Nanobody variants against ribonuclease P protein

The target was the ribonuclease P protein component from Bacteroidota.

Target sequence: MVLKEKFTFKKAERLKSRKRIEQLFREGKHFFQYPFKVYFKASSPDGSIHRGAPLQAGVGVSSRNFKKAVERNRVKRVVRECYRLQKSPLHEQLLKSGHNLDLFFIYTARELPDFPVLKEKLQLILSRLILLINEKNTPDI

Starting nanobody, numbered sequentially along its chain: QLQLVESGGGLVQAGGSMRLSCAASRNIETMIMGWHRQAPGKQRELVAKIAVETTLYADSVKGRFTISRDNTKNTVYLQMNSLKVEDTAVYYCAAYDVSLNKSYWGQGTQVTVSS

Predicted complex (target, then binder):
């Protein structure tokens, strides 16, 4: 029996709105950590009536590198699976701080992802994000 | 399991420098590594953290302390310059494995800054 609750990636946790994604690209911070370009925007809840989850994430794949939709969808599924398995510690940090975080990962490599390698690379990104959102609080980590 | 062993502490004159090392028993590249300190009668406080190339420092040590790591040696360093008496504390190395949501702590090393 697999524990579903810790490793879910529910609809409310997905950043799907084109308008919000475009806003994130314009207003968010970003960094590159191979194989991802990572966009993120942290915010304080000031009227979070419309927001279902404090951590919302989307995935994109470069059409320059993957011409076939089937391949792009394959990459997205693998990336989402890696994210689903590892996002909980970041989510918990946001719950403690009361902040929200919008994320968007753009997969920029030309090869199809190798799951163990991608999992490690995503772990590096999540470790960086935890530091980048912790301005003055020091969790016991 | 991960074991962390600090070294390099001791007695130093105010204004002096000291370098702490933290040897890890296995690869730490994917982890958040950090240094914390606890002065007598005070709560343990963050000194510095590092994840990949991203660093974070407590305001009280910015410009004086530098955290760094050598992943090939599984070692984290804290270079402490311009030491002050108020830097006197037990310094602890810490690691956080994001994928496991698990923290590891060393046993600490004493740093004493005399005036």
């Amino acid at each position: 029996m697999v524990l579903k609750e810790k490793f879910t990636f529910k609809k409310a946790e997905r950043l799907k709105s084109r308008k919000r994604i475009e806003q994130l690209f314009r207003e968010g911070k970003h960094f590159f950590q191979y194989p991802f370009k990572v966009y993120f925007k942290a915010s304080s809840p000031d009227g979070s009536i419309h927001r279902g989850a404090p951590l919302q994430a989307g995935v994109g794949v470069s059409s320059r590198n993957f011409k076939k939709a089937v391949e792009r969808n394959r990459v997205k599924r693998v990336v989402r699976e890696c994210y689903r398995l590892q996002k909980s510690p970041l989510h918990e940090q946001l719950l403690k701080s009361g902040h929200n975080l919008d994320l968007f990962f753009i997969y920029t490599a030309r090869e199809l992802p190798d799951f163990p390698v991608l999992k490690e690379k995503l772990q590096l990104i999540l470790s960086r994000l935890i530091l980048l959102i912790n301005e003055k609080n020091t969790p016991d980590i | 399991q991960l074991q962390l062993v600090e070294s390099g502490g001791g007695l130093v004159q105010a204004g002096g420098s000291m370098r702490l090392s933290c040897a890890a028993s296995r690869n730490i590249e994917t982890m958040i590594m950090g240094w914390h300190r606890q002065a007598p009668g005070k709560q343990r406080e963050l000194v510095a953290k590092i994840a990949v190339e991203t660093t974070l420092y407590a305001d009280s040590v910015k410009g004086r302390f530098t955290i760094s790591r050598d992943n090939t040696k599984n070692t984290v360093y804290l270079q402490m310059n311009s030491l002050k008496v108020e830097d006197t504390a037990v310094y602890y190395c810490a690691a956080y494995d994001v994928s496991l949501n698990k923290s590891y702590w060393g046993q600490g090393t004493q740093v004493t800054v005399s005036s």

All structures and binding outcomes here came from computation, not measurement.

Step 1 changed S to N at position 99, in the nanobody's CDR3, where serine only grazed target Q86 and Q123. Predicted affinity increased, and the variant became the incumbent. The asparagine lay against Q123 and hydrogen-bonded to it, probably because its longer side chain reached the glutamine more easily.

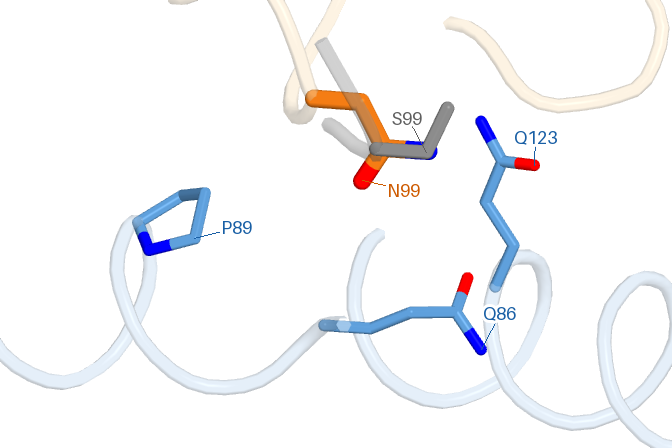
S to N at position 99 near target Q86, P89 and Q123, with the old side chain gray, the new one orange and target residues blue. Each close-up shows one of several predicted models, with close polar atoms joined by dashes; only those that persist from model to model count as bonds in the text.

Step 2 changed A to L at position 95, a CDR3 site without lasting target contact. The variant was far inferior by the score and was dropped. No reliable bound arrangement emerged; the larger leucine may have disturbed the base of the loop.

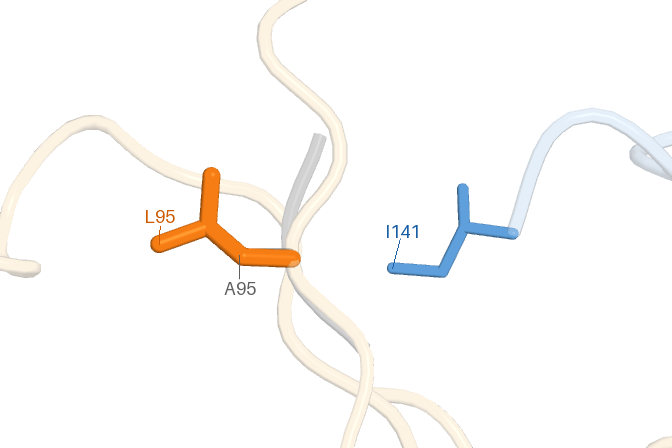
A to L at position 95, overlaid on the earlier pose near target I141.

In step 3, E to A at position 29 replaced a CDR1 glutamate near the similarly charged target E120. Predicted affinity decreased, so glutamate stayed. Alanine only brushed target L124, and binder T30 lost its hydrogen bond to target Q123, although binder D59 gained a salt bridge to target K136. The lost bond may have outweighed any relief from repulsion.

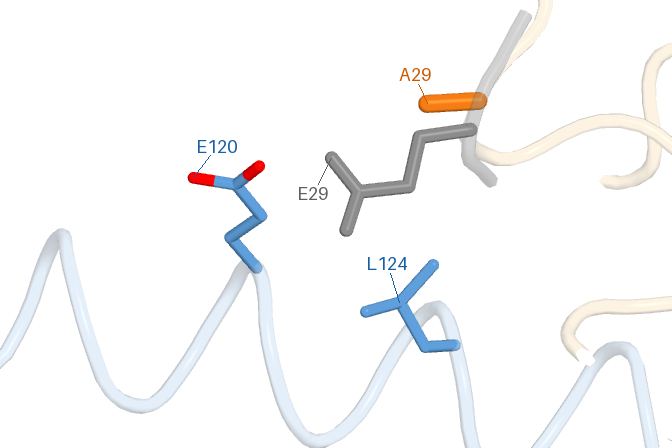
E to A at position 29, with target E120 and L124.

Step 4 combined L to N at position 56 in CDR2 with Y to F at position 96 in CDR3. The leucine had rested on target L131 and E135, the tyrosine on target I141. By the model, this variant was much less likely to bind. It could not be placed with confidence, and neither substitution could be blamed alone.

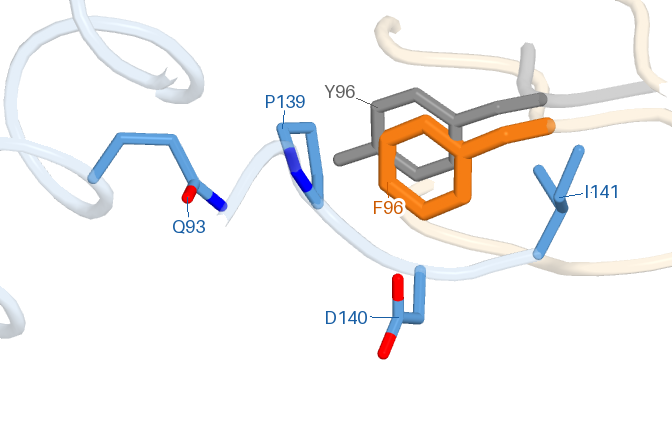
Y to F at position 96, with target Q93, P139, D140 and I141.

Step 5 changed V to L at position 98, where the CDR3 valine sat against target P89, S127 and I130. Predicted affinity decreased sharply. The model found no dependable pose, suggesting that hydrophobicity alone was insufficient here and that shape mattered.

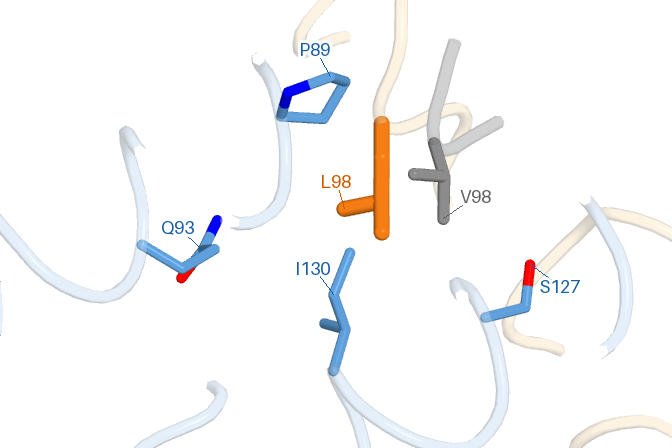
V to L at position 98, overlaid on the earlier pose near target P89, S127 and I130.

Step 6 made two CDR2 substitutions, V to W at position 52 and T to W at position 54. The valine had contacted target L124 and R128, while the threonine hydrogen-bonded to R128 and touched target L131 and L132. By the score, the pair was far inferior to the incumbent. Its placement was uncertain, perhaps because one or both indole rings crowded the target helix.

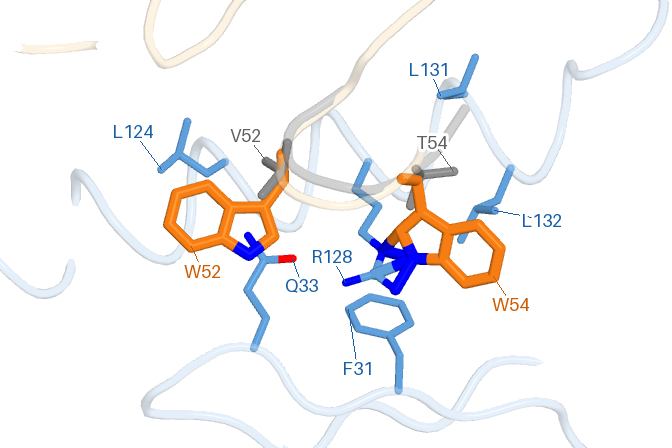
V to W at position 52 and T to W at position 54, with target L124, R128, L131 and L132.

Step 7 tried L to K at position 56, replacing the CDR2 leucine beside target L131 and E135. Binding became much less likely, by the model. No convincing complex formed despite the nearby glutamate, suggesting that nonpolar contact mattered more than a possible charge pair.

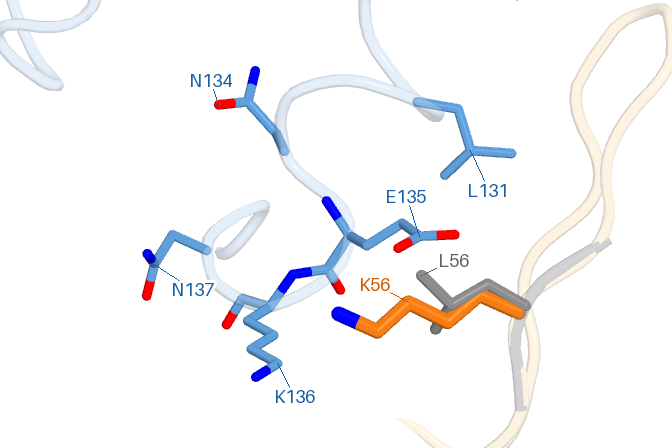
L to K at position 56, overlaid on the earlier pose near target L131 and E135.

Step 8 changed K to F at position 49, where the CDR2 lysine lay along target L131 and I141. A large decrease in predicted affinity followed. Without a trustworthy pose the cause was unclear, though the site may need a polar tip.

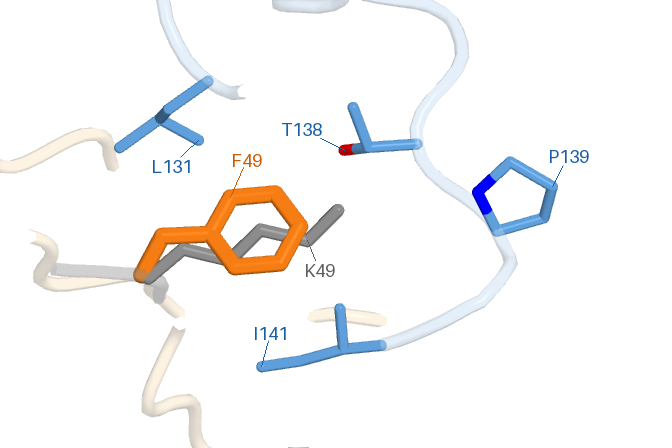
K to F at position 49, overlaid on the earlier pose near target L131, T138 and I141.

In step 9, Y to I at position 96 replaced the CDR3 ring resting on target I141. The result was far inferior by the score. Isoleucine still touched I141 and also reached target P139, so the contacts did not explain the decline.

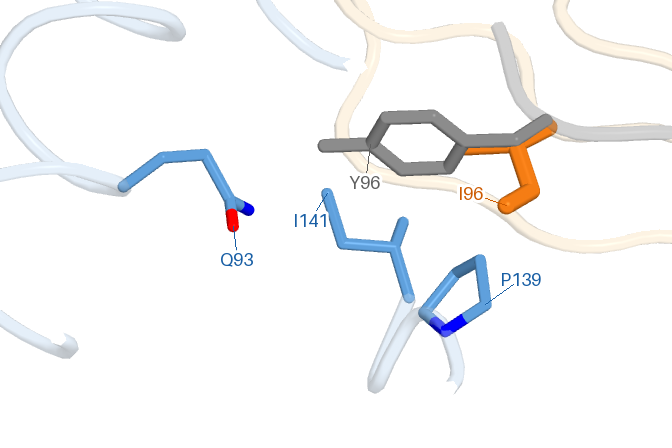
Y to I at position 96, with target Q93, P139 and I141.

Step 10 changed A to D at position 51, where the CDR2 alanine nestled against target S127, R128 and L131. Predicted affinity decreased steeply. The model settled on no clear pose, plausibly because burying a carboxylate in that snug space was costly even beside an arginine.

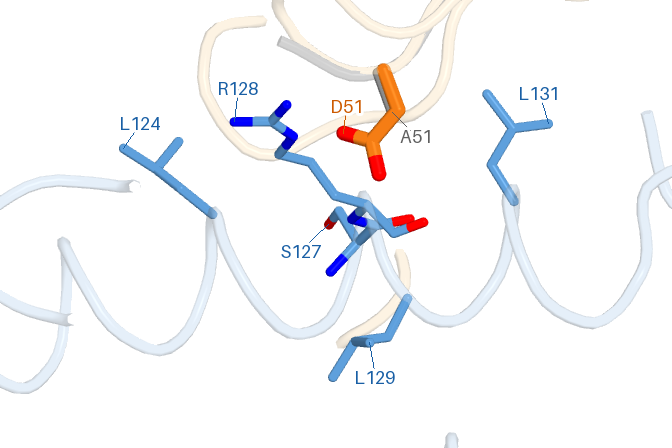
A to D at position 51, overlaid on the earlier pose near target S127, R128 and L131.

Step 11 paired A to S at position 51 with Y to W at position 96. The alanine had touched target S127, R128 and L131, the tyrosine target I141. The model rated the variant much less likely to bind. Serine hydrogen-bonded to the R128 backbone and tryptophan stayed on I141, but binder T30 lost hydrogen bonds to target Q123 and S127, and binder I32 left target I130. Either substitution may have shifted CDR1 on the helix.

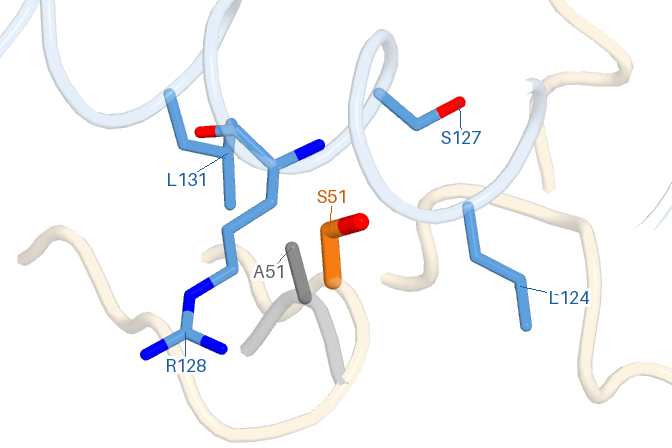
A to S at position 51, with target L124, S127, R128 and L131.

Step 12, still on the incumbent from step 1, changed V to G at position 52, where the CDR2 valine met target L124 and R128. The variant was superior by the score and became the incumbent. Glycine hardly touched either residue, but binder T30 gained contact with target E120, binder T54 settled against R128, and binder D97 hydrogen-bonded to target Q123. Binder E29 also no longer sat close to E120. Removing the side chain probably let the loops seat better.

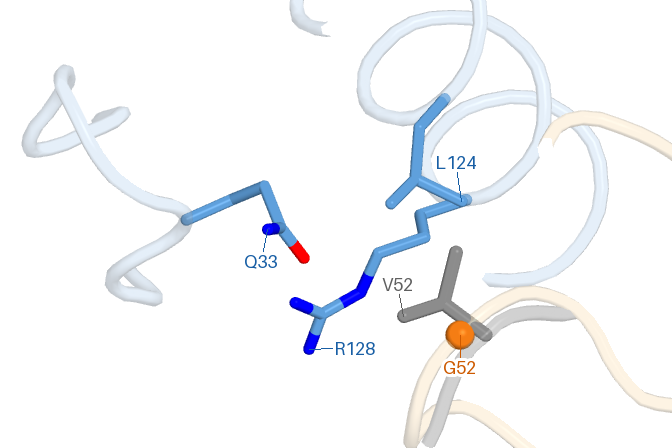
V to G at position 52, with target Q33, L124 and R128.

Step 13 combined V to Y at position 98 with N to R at position 101, both in CDR3. The valine had contacted target P89, S127 and I130, while the asparagine had no consistent partner in the incumbent. Predicted affinity increased, and both substitutions were carried forward. Tyrosine hydrogen-bonded to the backbone of target Q86 and L90 and lay among target P89, L90, Q123, L126 and I130. Arginine rested on P89 and formed a salt bridge with target E92, and binder K49 gained a hydrogen bond to the target T138 backbone. Either the ring spanning two helices or the charge pair could have contributed.

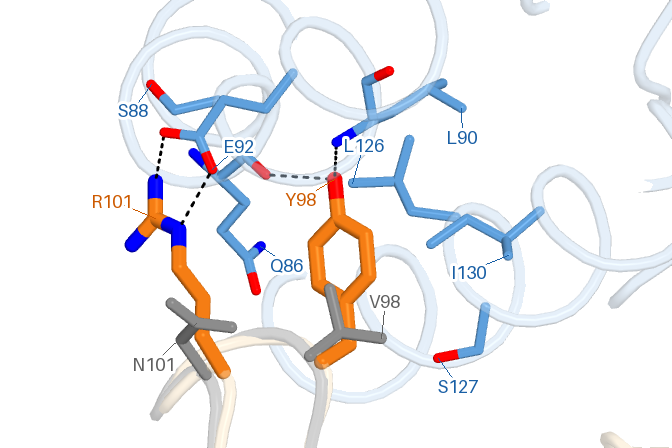
V to Y at position 98 and N to R at position 101, with target Q86, L90, E92, L126 and I130.

Step 14 changed E to Q at position 53, where the CDR2 glutamate only skimmed target R128. By the score, the variant was far inferior. It had no reliable pose. So light a contact hardly explained this, although longer-range attraction to the arginine may have mattered.

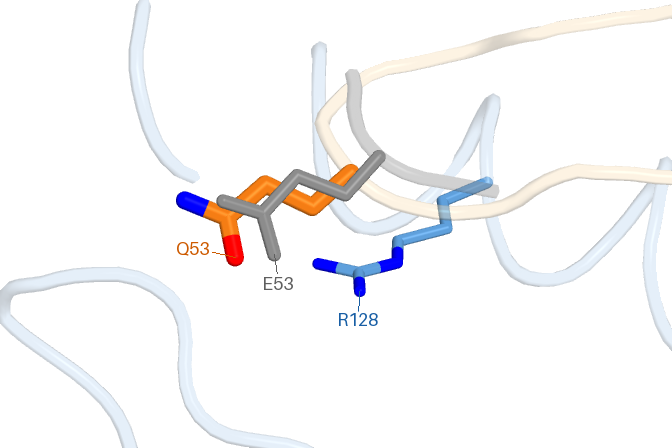
E to Q at position 53, with target R128.

Step 15 tried Y to F at position 98, replacing the tyrosine bonded to the backbone of target Q86 and L90. Predicted affinity decreased, and tyrosine was kept. Phenylalanine still met target P89, L90, L126 and I130, but both bonds disappeared, as did the bond from binder K49 to target T138. This suggested that the hydroxyl itself contributed.

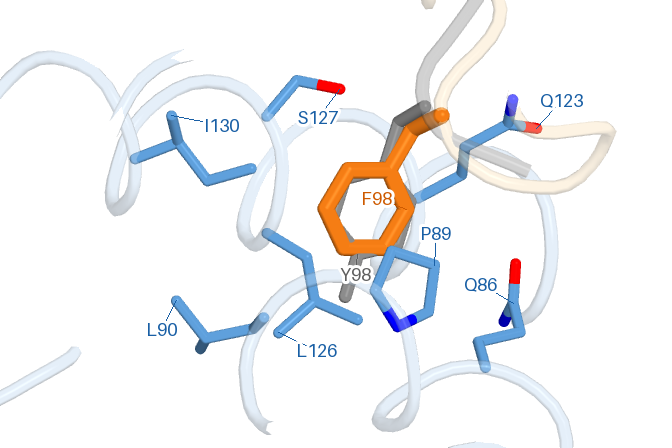
Y to F at position 98, with target Q86, P89, L90, L126 and I130.

Step 16 tested T to W at position 54 alone; the threonine had hydrogen-bonded to target R128 and touched target L131 and L132. The variant was much less likely to bind, by the model. Tryptophan contacted all three but lacked the bond. Binder T30 and K49 also lost hydrogen bonds, and binder I32 left target I130, suggesting that the bulky ring displaced neighboring contacts.

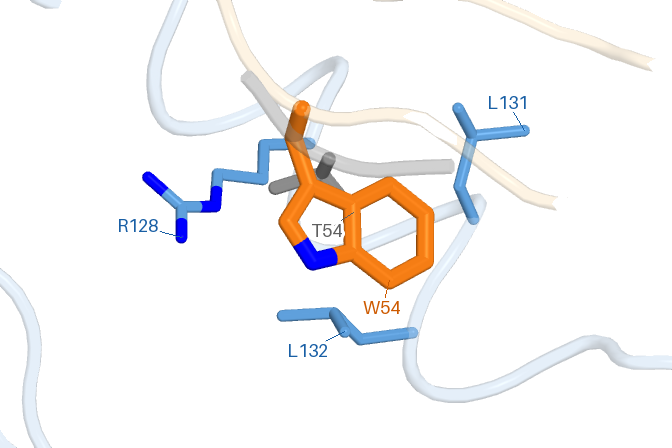
T to W at position 54, with target R128, L131 and L132.

Step 17 changed K to Y at position 49, where lysine touched target L131 and bonded to the target T138 backbone. Predicted affinity was essentially unchanged, so the incumbent stayed. Tyrosine lacked that bond but covered target L131, P139 and I141, while binder I32 reached I141 and binder L56 met L131. Added packing apparently offset the loss. Unlike the phenylalanine tried on an earlier incumbent, tyrosine also retained a polar tip.

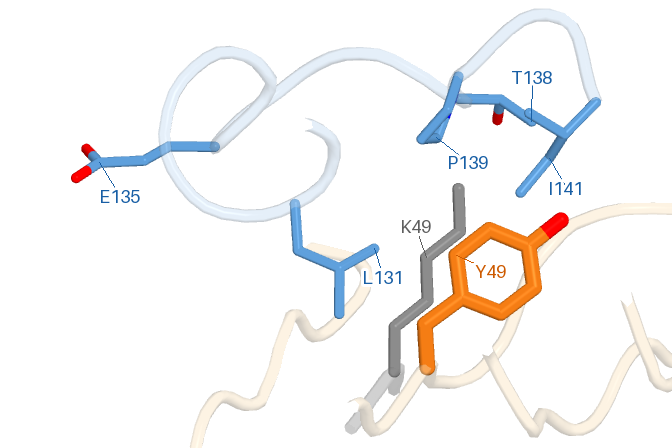
K to Y at position 49, with target L131, T138, P139 and I141.

Step 18 changed T to S at position 30, where the CDR1 threonine contacted target E120 and Q123 and made a backbone hydrogen bond with target S127. The two designs were about level by the score, and threonine stayed. Serine preserved the Q123 contact and the backbone bond, which may have sufficed despite losing the E120 contact and binder K49's bond to target T138.

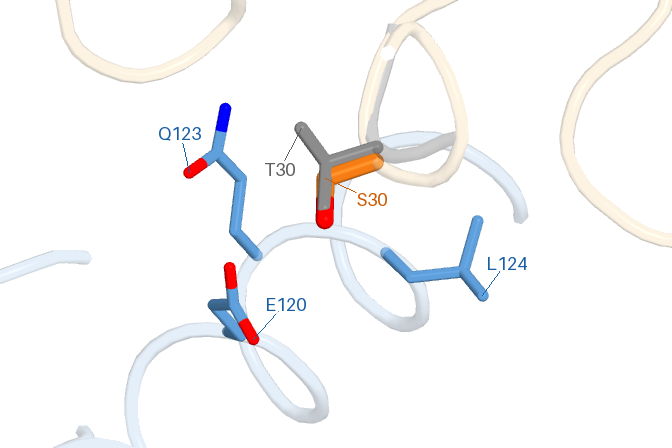
T to S at position 30, with target E120, Q123 and L124.

The best design was the incumbent from step 13, far superior to the start by the score and with a confidently predicted interface. It carried V to G at position 52, V to Y at position 98, S to N at position 99 and N to R at position 101.

Final sequence: QLQLVESGGGLVQAGGSMRLSCAASRNIETMIMGWHRQAPGKQRELVAKIAGETTLYADSVKGRFTISRDNTKNTVYLQMNSLKVEDTAVYYCAAYDYNLRKSYWGQGTQVTVSS

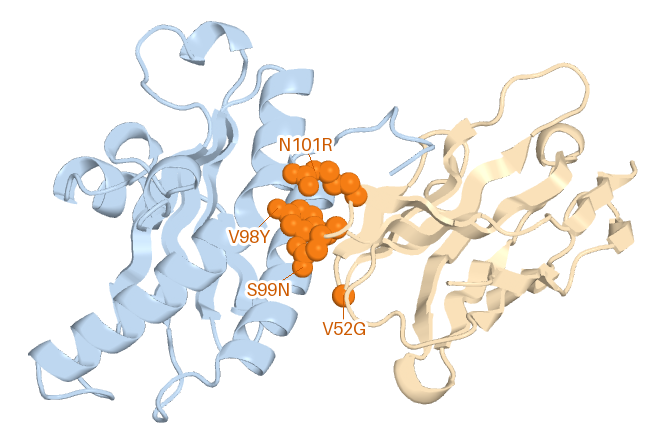
The whole final complex, with the target pale blue, the binder pale orange and side chains that differ from the start as orange spheres.

The predictions favored a CDR3 that bridged two target helices. Binder Y98 supplied a ring for a nonpolar patch and a hydroxyl for the target backbone, and binder D97 and N99 supplied hydrogen bonds to target Q123. Binder R101 paired with target E92, though its effect was never isolated. Along target L124 to L132, the model preferred small CDR2 residues: A51, G52 and T54. It also favored keeping binder E29, E53, L56, A95 and Y96. In CDR1, I32 provided nonpolar contact and position 30 accepted threonine or serine, while CDR2 position 49 accepted lysine or tyrosine. The predictions disfavored bulk at binder positions 54 and 95, aspartate at 51, lysine at 56, phenylalanine at 49, isoleucine at 96, leucine at 98, and loss of the negative charge at 29 or 53.